Our target is the Os02g0631100 protein from the BOP clade of grasses: MDRGVELMGCVCRIKNCAVELLEMEEDLVIGMDDDDRDLFWSELQLKTTFLYIDLSRVISSSESDERREALTLLTNKLFYFLEELTDAVTSGSVSFTKLCYGDAAQALREVVAFLAPPQ

We start from this antibody Fv: VH: EVQLVQSGAEVKKPGSSVKVSCKASGGTFSNYLISWVRQAPGQGLEWMGVIIPDAGIPNYAQKFQGRVTITADESTSTAYMELSSLRSEDTAVYYCARSEIDVFAFSYWGQGTLVTVSS VL: NFMLTQPHSVSESPGKTVTISCTRSSGSIISFGLQWYQQRPGSAPTTVIYEAKKRPSGVPDRFSGSIDSSSNSASLTISGLKTEDEADYYCQSVPNILRQNVFGGGTKLTVL

Folding the sequences together gives this model.
């Protein structure tokens, strides 16, 4: 009975998390010290973990096999690039990390577009 | 207070499978992860995989991919680890461990389950 | 992929200080993903340090953790060493909650 409300809550959190993840790129500045990088890493991991959980909930509650499969593929692609981004942070290269944001941002926009209602 | 209670010791023949259970009691059962870690006699800790019980999606160490299956039954607050095609090298104590989603440490450990694989 | 390397064993006398190192082979050590566990014989591991430097409730303040960026290593330091500190100690790095957890090989601490 409350399944639609819970699903709308997940979708809203996914969209808000997407905005926050994209905004975090602005925190990447040349000359970051180890503490700044570690905090950035920690925030990235926390947001991506909550994002993964909410996307998993949306996938498992989908009643359409076709829609479930499509969102699964988009989610797998997104997390492949988020893992690449996480690895880039540990490399210590701000410029390489910003490059990895491009791929992650594109995958994230595709997920958000998939969850948007039809126009 | 969270406690993790595992199933009892098992003796298995090579080529068979084992399924170890890990029942959680106390505390909340949302927003946590269950990992499985094993330890061969006289050896170190070896991570096998993780599940988010709420979402039911596991992730496995590459070494165990194809042989391990990790599942969870949220209604009974129980996680399971099944290891197939057992060999003598799989003789070990198998632990379940819990982390909260926003803390990376394994805050709670089960008591361990000895699995002995012998011909 | 990376490895965490620990000395196989260390020993020291009661009352003294011991330091156990944990060196990451590639990529920088990240404090938030780094933990230390103590395992006494016949028991499950317990957390003694999390997020590189923090102590869980109930862990004595003679246990401390640190990071050395120049050597890409973390350290567990136990001061005022007691015989009950004799155990195996493992570092762990969590590069991603949903991916590989990495344990160091473990260090056997002997208190002589």
């Amino acid at each position: 009975m409350d399944r639609g409300v819970e699903l709308m809550g997940c979708v809203c959190r996914i969209k808000n998390c997407a905005v926050e993840l994209l905004e975090m790129e602005e925190d990447l500045v040349i000359g970051m010290d180890d503490d700044d990088r570690d905090l950035f890493w920690s925030e990235l991991q926390l947001k991506t973990t909550f994002l993964y959980i909410d996307l998993s909930r949306v996938i498992s509650s989908s009643e359409s096999d076709e829609r479930r499969e499509a969102l699964t593929l988009l989610t797998n692609k997104l997390f492949y690039f988020l893992e690449e981004l996480t690895d880039a942070v540990t490399s210590g290269s701000v410029s390489f990390t910003k490059l990895c944001y491009g791929d992650a941002a594109q995958a994230l926009r595709e997920v958000v577009a998939f969850l948007a209602p039809p126009q | 207070e969270v406690q993790l209670v595992q199933s009892g010791a098992e003796v298995k023949k090579p080529g068979s499978s084992v399924k170890v259970s890990c029942k959680a009691s106390g505390g909340t059962f949302s927003n946590y992860l269950i990992s499985w870690v094993r330890q061969a006699p006289g050896q170190g800790l070896e991570w096998m995989g993780v599940i988010i019980p709420d979402a039911g999606i596991p992730n496995y160490a590459q070494k165990f991919q194809g042989r391990v299956t990790i599942t969870a039954d949220e209604s009974t607050s129980t996680a399971y680890m099944e290891l197939s095609s057992l060999r003598s090298e799989d003789t070990a104590v198998y632990y379940c461990a819990r982390s909260e989603i926003d803390v990376f440490a394994f805050s709670y450990w089960g008591q361990g389950t000895l699995v002995t694989v012998s011909s | 992929n990376f490895m965490l390397t620990q000395p196989h064993s260390v020993s020291e006398s009661p009352g003294k200080t011991v330091t156990i190192s944990c060196t990451r082979s590639s990529g920088s050590i990240i404090s938030f993903g780094l933990q230390w566990y103590q395992q006494r014989p016949g028991s499950a591991p317990t957390t003694v340090i999390y997020e590189a430097k923090k102590r869980p409730s109930g862990v004595p303040d003679r246990f401390s953790g640190s990071i050395d960026s120049s050597s890409n290593s973390a350290s567990l330091t136990i001061s005022g060493l007691k015989t009950e500190d004799e155990a195996d100690y493992y570092c762990q790095s969590v590069p991603n909650i949903l991916r590989q957890n990495v344990f160091g090989g473990g260090t056997k601490l002997t208190v002589l």

The site is mostly helical. It offers nonpolar surface at Trp41, Phe50, Tyr52, Ile53 and Phe79, among polar and charged residues such as Arg37, Asp38, Ser42, Gln45, Glu83 and Thr90.

I label binder residues VH or VL, so unlabelled residues are the target's, and numbering is sequential along each chain. All the structures and outcomes here are computed, not measured. Each variant is made from the best design so far, our working design, and compared with it.

## VL S28K + R99K

This pair is predicted to be a neutral change. VL Ser28 hydrogen-bonds to the Thr90 backbone, while lysine instead forms a salt bridge with Asp38. VL Lys99 keeps arginine's salt bridge to Glu83, but loses the packing there and the bridge to Asp87. Gains and losses may cancel, and we keep the starting design.

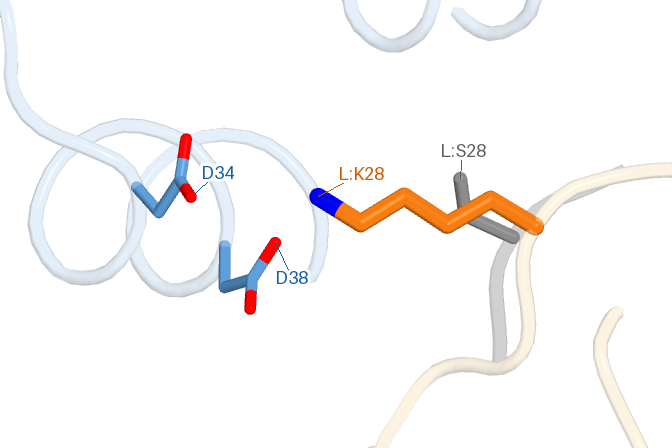
VL S28K near Asp34 and Asp38, with the old binder laid onto the new pose, the old side chain gray, the new one orange and target residues blue. Only one of the repeated predictions is pictured each time, with dashes for its possible hydrogen bonds; the text goes by what most predictions agree on, which may be fewer bonds.

## VH I101T + VL I29F + VL S31L

For this variant, predicted affinity declines sharply. Threonine offers less nonpolar surface where VH Ile101 rests against Thr49, Phe50 and Ile53, and leucine cannot make VL Ser31's side-chain hydrogen bond to Asp38. Either could matter, but we have no reliable structure to check.

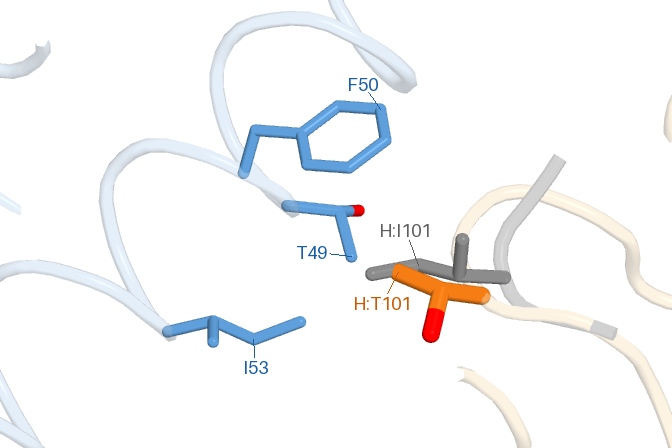
VH I101T, overlaid on the earlier pose, with Thr49, Phe50 and Ile53.

## VL S31D + F32E + L98N

Put simply, we expect this binder to stick much less tightly. VL Ser31 and VL Phe32 both contact Asp38, so acids in their place may repel it. Asparagine also replaces VL Leu98, a hydrophobic partner for Tyr52 and Phe79. The new contacts are uncertain.

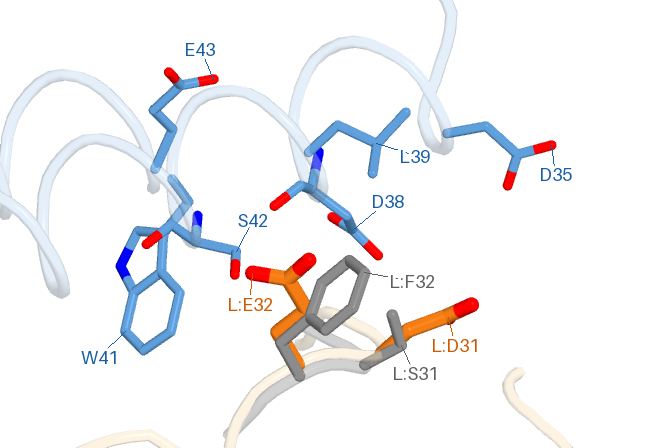
VL F32E + S31D on the earlier pose, with Asp35, Asp38, Leu39, Trp41, Ser42 and Glu43.

## VH I101H + VL G27Q + VL S28Y

The prediction for this set is strongly affinity-reducing. Histidine brings a polar ring to VH Ile101's largely nonpolar patch, and both VL substitutions add bulk near Thr90. Poor fit is plausible in either place, though the pose is too doubtful to tell.

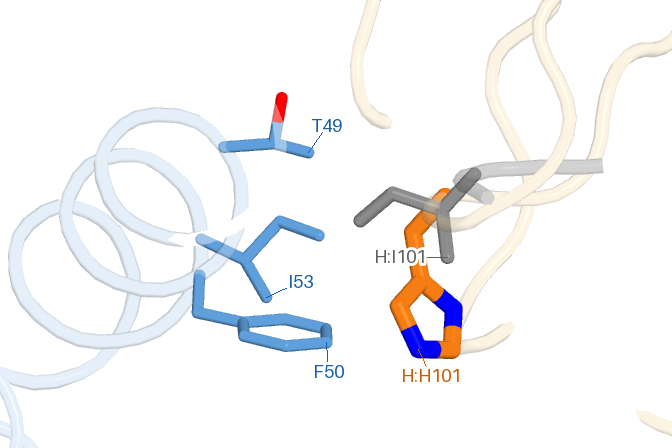
VH I101H with Thr49, Phe50 and Ile53.

## VH I52V + VH F104N + VL G27P

With these in place, computed binding falls steeply, and no dependable pose emerges. Valine shortens VH Ile52, which touches Tyr52 and Ile53, and asparagine removes the VH Phe104 ring from Trp41 and Gln45. Lost packing is one possible cause, and proline constraining CDR-L1 is another.

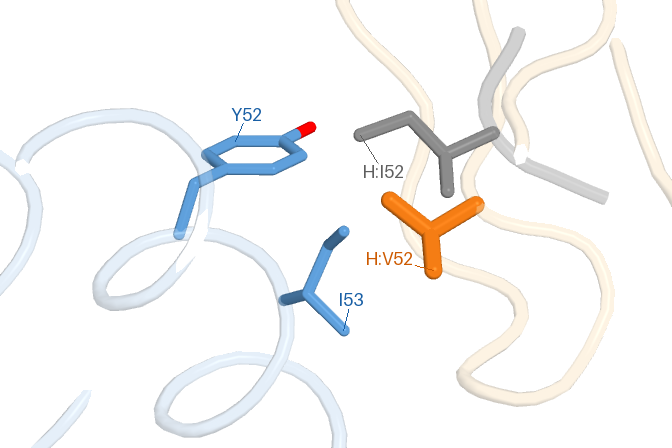
VH I52V with Tyr52 and Ile53.

## VH D54E + VH V103T + VL S31G

With these substitutions, the binder is predicted to grip far worse. VH Asp54 forms a salt bridge with Arg57, and glutamate keeps the charge but changes the reach. Glycine removes VL Ser31's hydroxyl beside Asp38, while VH Val103 has no consistent contact to lose. Without a trustworthy pose, the cause stays open.

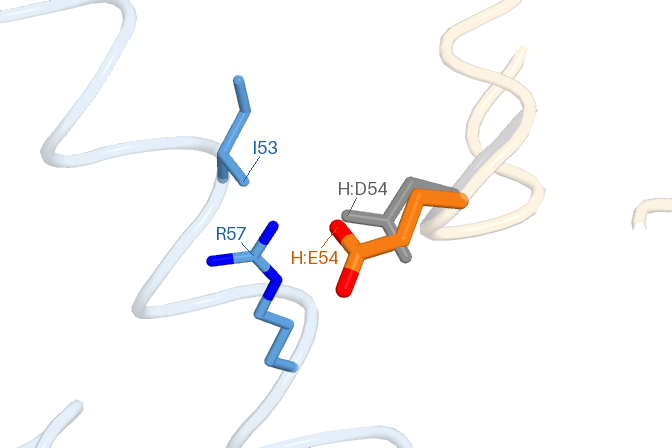
VH D54E, placed on the earlier pose, with Ile53 and Arg57.

## VL G33R + P95V + R99H

Our prediction here is a much worse binder, with no clear placement. Histidine, being short and mostly uncharged, is unlikely to keep VL Arg99's salt bridges to Glu83 and Asp87. VL Gly33 and VL Pro95 only graze the target, but replacing glycine or proline can reshape a loop.

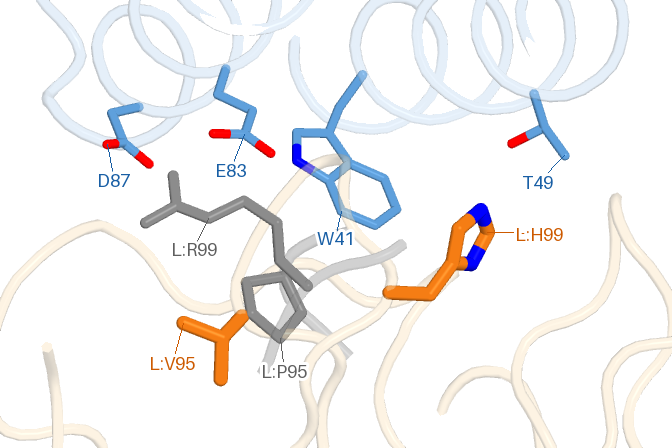
VL R99H + P95V on the earlier pose, with Trp41, Thr49, Glu83 and Asp87.

## VH F104R + VL F32L + VL I97V

For this variant, modelled affinity drops a long way. VH Phe104 and VL Phe32 both lie against Trp41, and both rings go, while valine trims VL Ile97 beside Thr49. Thinner packing may be responsible, although the new arrangement is unresolved.

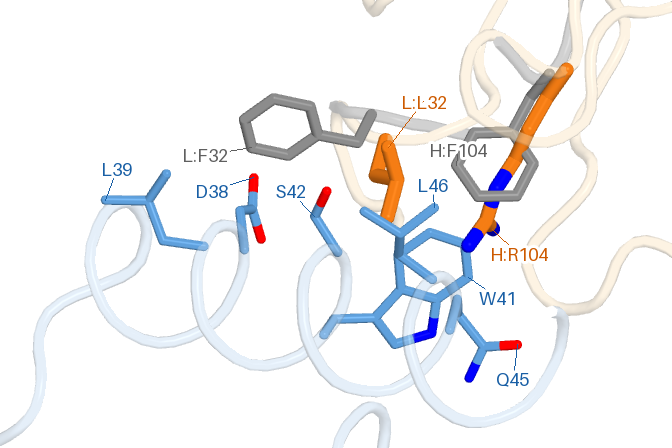
VL F32L + VH F104R on the earlier pose, with Asp38, Leu39, Trp41, Ser42, Gln45 and Leu46.

## VH D54P + VL L98Y + VL R99K

In short, this binder is expected to hold on far less tightly, and it cannot be placed with confidence. Proline removes the charge that pairs with Arg57, and tyrosine enlarges the side chain facing Tyr52 and Phe79. VL R99K appeared in our neutral variant, so suspicion leans toward the other two.

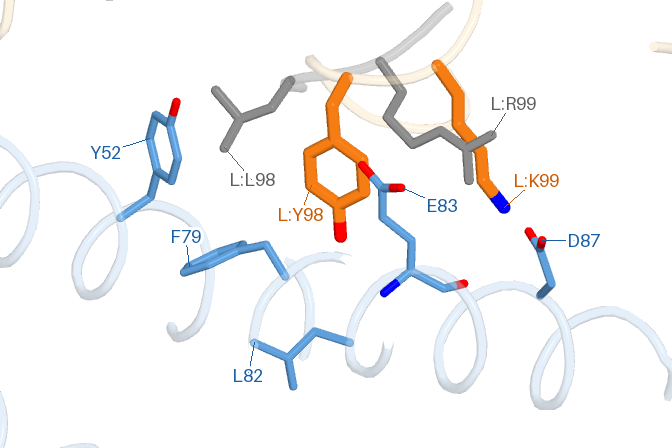
VL R99K + L98Y on the earlier pose, with Tyr52, Phe79, Leu82, Glu83 and Asp87.

## VL I29L + L98E

This pair is computed to be strongly affinity-reducing. VL Ile29 bonds to Arg37 through its backbone, which leucine could also do. Glutamate, however, puts a charge where VL Leu98 meets Tyr52 and Phe79, near acidic Glu83. That seems the likelier problem, though no firm pose supports it.

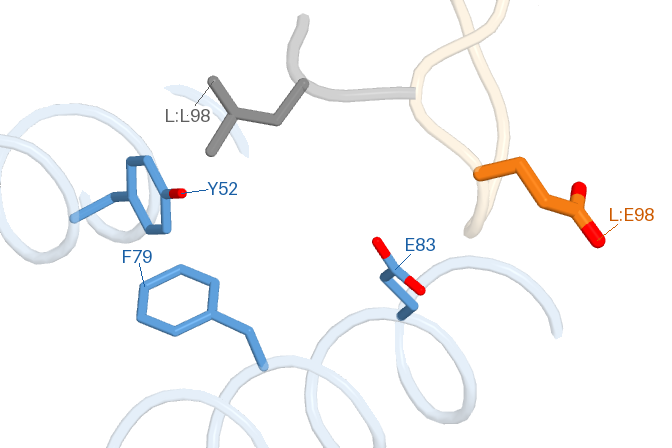
VL L98E, overlaid on the earlier pose, with Tyr52, Phe79 and Glu83.

## VH I57Y + VL I97H

With this pair in place, predicted binding falls heavily. VH Ile57 sits against Ser56, and VL Ile97 against Thr49. Both become rings with polar groups, which may fit poorly, but the resulting contacts are too uncertain to explain the loss.

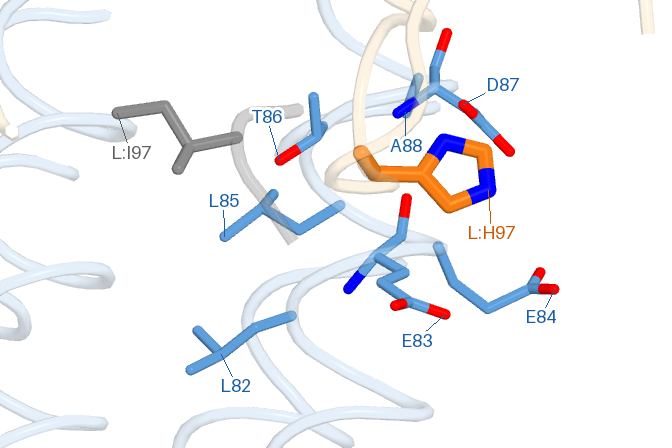
VL I97H on the earlier pose, with target residues Leu82 through Ala88.

## VL I29F + F32N + I97F

With these substitutions, the binder is predicted to grip the target better. Where VL Ile97 touched Thr49, VL Phe97 lies against Gln45, Thr48, Tyr52 and Phe79, and its backbone hydrogen-bonds to Gln45. A broad nonpolar ring seems to suit this partly aromatic surface.

VL Asn32 trades phenylalanine's packing on Asp38, Leu39, Trp41 and Ser42 for a hydrogen bond to Ser42, while VL Phe29 keeps the backbone bond to Arg37. Elsewhere, VH Ile101 loses Ile53 and VL Arg99 loses Glu83. We cannot credit any one substitution, and all three enter the working design.

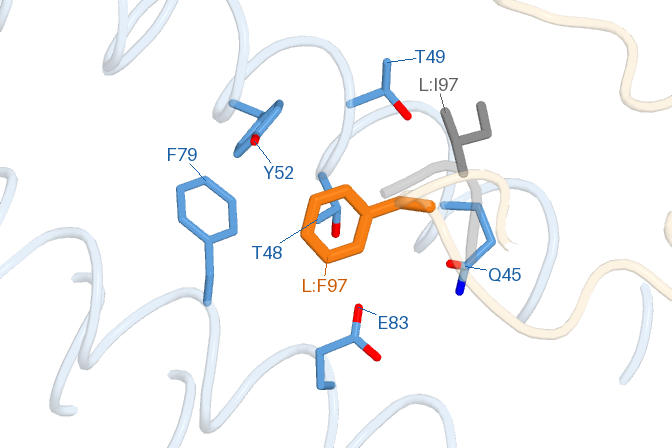
VL I97F with Gln45, Thr48, Thr49, Tyr52, Phe79 and Glu83.

## VL S28I + S31G

The prediction for this pair is a better binder. VL Ile28 keeps serine's backbone-to-backbone hydrogen bond with Thr90 and adds packing against Arg37, Thr90 and Gly92. VL Gly31 gives up a side-chain bond to Asp38 but retains the backbone one.

Next door, VL Asn32 now touches Asp38 and bonds to its backbone, perhaps because the loop settles differently. VH Asp102 gains contact with Leu46, and VL Phe29 loses its bond to Arg37. VL S31G also appeared in a much poorer variant, so its companions appear to matter. We carry both substitutions forward.

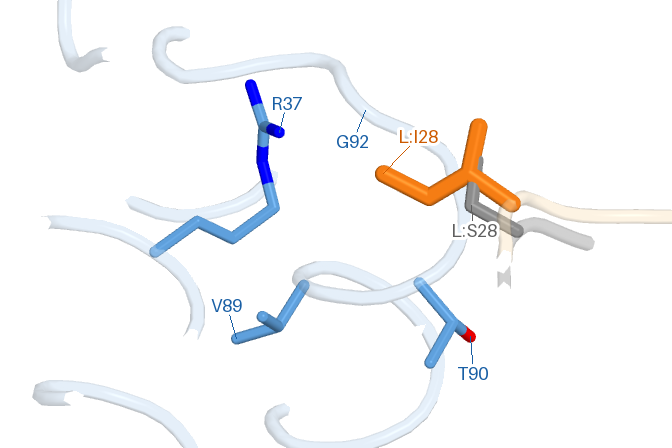
VL S28I with Arg37, Val89, Thr90 and Gly92.

## VL N32L + F97Y

For this variant, computed affinity declines greatly. VL Leu32 still touches Asp38, but loses asparagine's hydrogen bonds to Ser42 and the Asp38 backbone, along with its packing on Trp41. VL Tyr97 keeps phenylalanine's contacts. That points toward VL position 32, although the added hydroxyl could have its own cost. The working design stays.

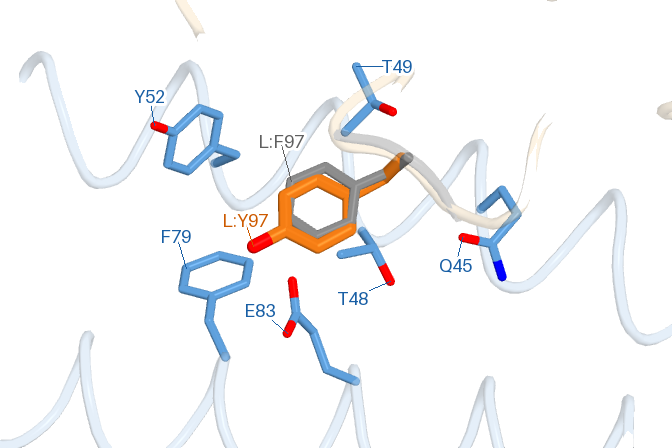
VL F97Y with Gln45, Thr48, Thr49, Tyr52, Phe79 and Glu83.

## VH I101N + VL I30V

Put simply, we expect much weaker sticking. VH Asn101 has no lasting contact where isoleucine met Thr49 and Phe50. VL Val30, just one carbon smaller than isoleucine, keeps Asp38 and Trp41 but no longer reaches Arg37 or Thr90. Both losses of packing may contribute, and we keep the isoleucines.

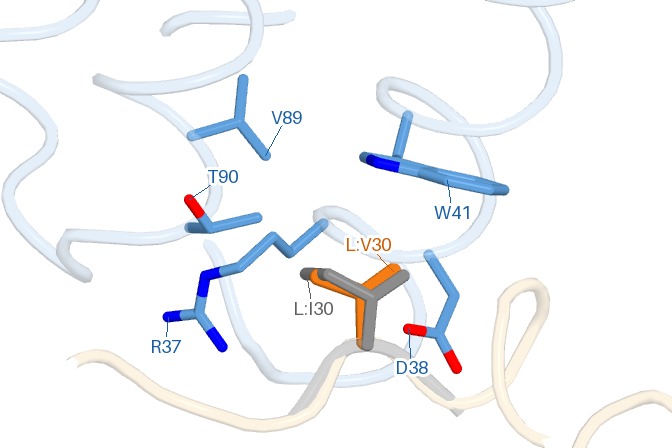
VL I30V with Arg37, Asp38, Trp41, Val89 and Thr90.

## VL G27T + I28S

This pair is modelled as strongly affinity-reducing. VL Thr27, like glycine, only brushes Thr90. VL Ser28 hydrogen-bonds to Arg37, but loses isoleucine's packing and the backbone bond to Thr90. VL Phe29 regains its bond to Arg37, while VL Ile30 loses Asp38, VL Phe97 loses Thr48 and VH Asp102 loses Leu46. This suggests that VL Ile28 helps seat the binder, though replacing glycine may also matter. Neither substitution is kept.

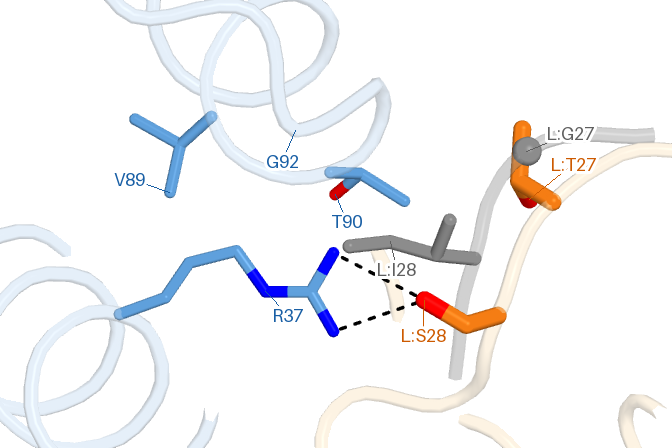
VL I28S + G27T with Arg37, Val89, Thr90 and Gly92.

## What this target wants

Our best design carries VL S28I + I29F + S31G + F32N + I97F and is predicted to bind far better than the start: VH: EVQLVQSGAEVKKPGSSVKVSCKASGGTFSNYLISWVRQAPGQGLEWMGVIIPDAGIPNYAQKFQGRVTITADESTSTAYMELSSLRSEDTAVYYCARSEIDVFAFSYWGQGTLVTVSS VL: NFMLTQPHSVSESPGKTVTISCTRSSGIFIGNGLQWYQQRPGSAPTTVIYEAKKRPSGVPDRFSGSIDSSSNSASLTISGLKTEDEADYYCQSVPNFLRQNVFGGGTKLTVL

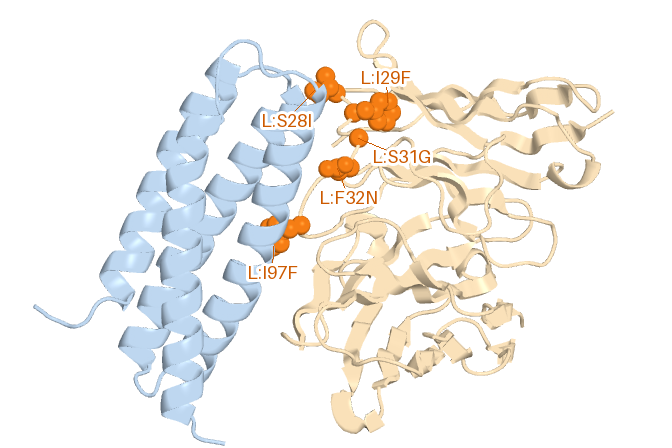
The whole final complex, with the target pale blue, the binder pale orange and side chains that differ from the start as orange spheres.

In CDR-L1, the predictions favor isoleucines at VL 28 and VL 30 against Arg37 and Thr90, followed by glycine at VL 31, bonding to Asp38 through its backbone. At VL 32 they favor asparagine, a compact hydrogen-bonding partner for Asp38 and Ser42. In CDR-L3, they favor phenylalanine at VL 97, spanning Gln45, Thr48, Tyr52 and Phe79. Framework VL Ser69 adds a hydrogen bond to Asp34.

From VH, they favor mostly nonpolar packing: VH Ile101 on Thr49 and Phe50, VH Phe104 on Trp41 and Gln45, and VH Ile52, VH Ala55 and VH Ile57 around Tyr52 and Ile53. The starting salt bridges are absent from the final modelled interface.

Because substitutions always came in groups, the cautions are inferences. The predictions favor avoiding polar replacements at VH 101 and VH 104, acids facing Asp38 or the Tyr52 and Phe79 patch, smaller side chains at VL 28 and VL 30, and leucine at VL 32.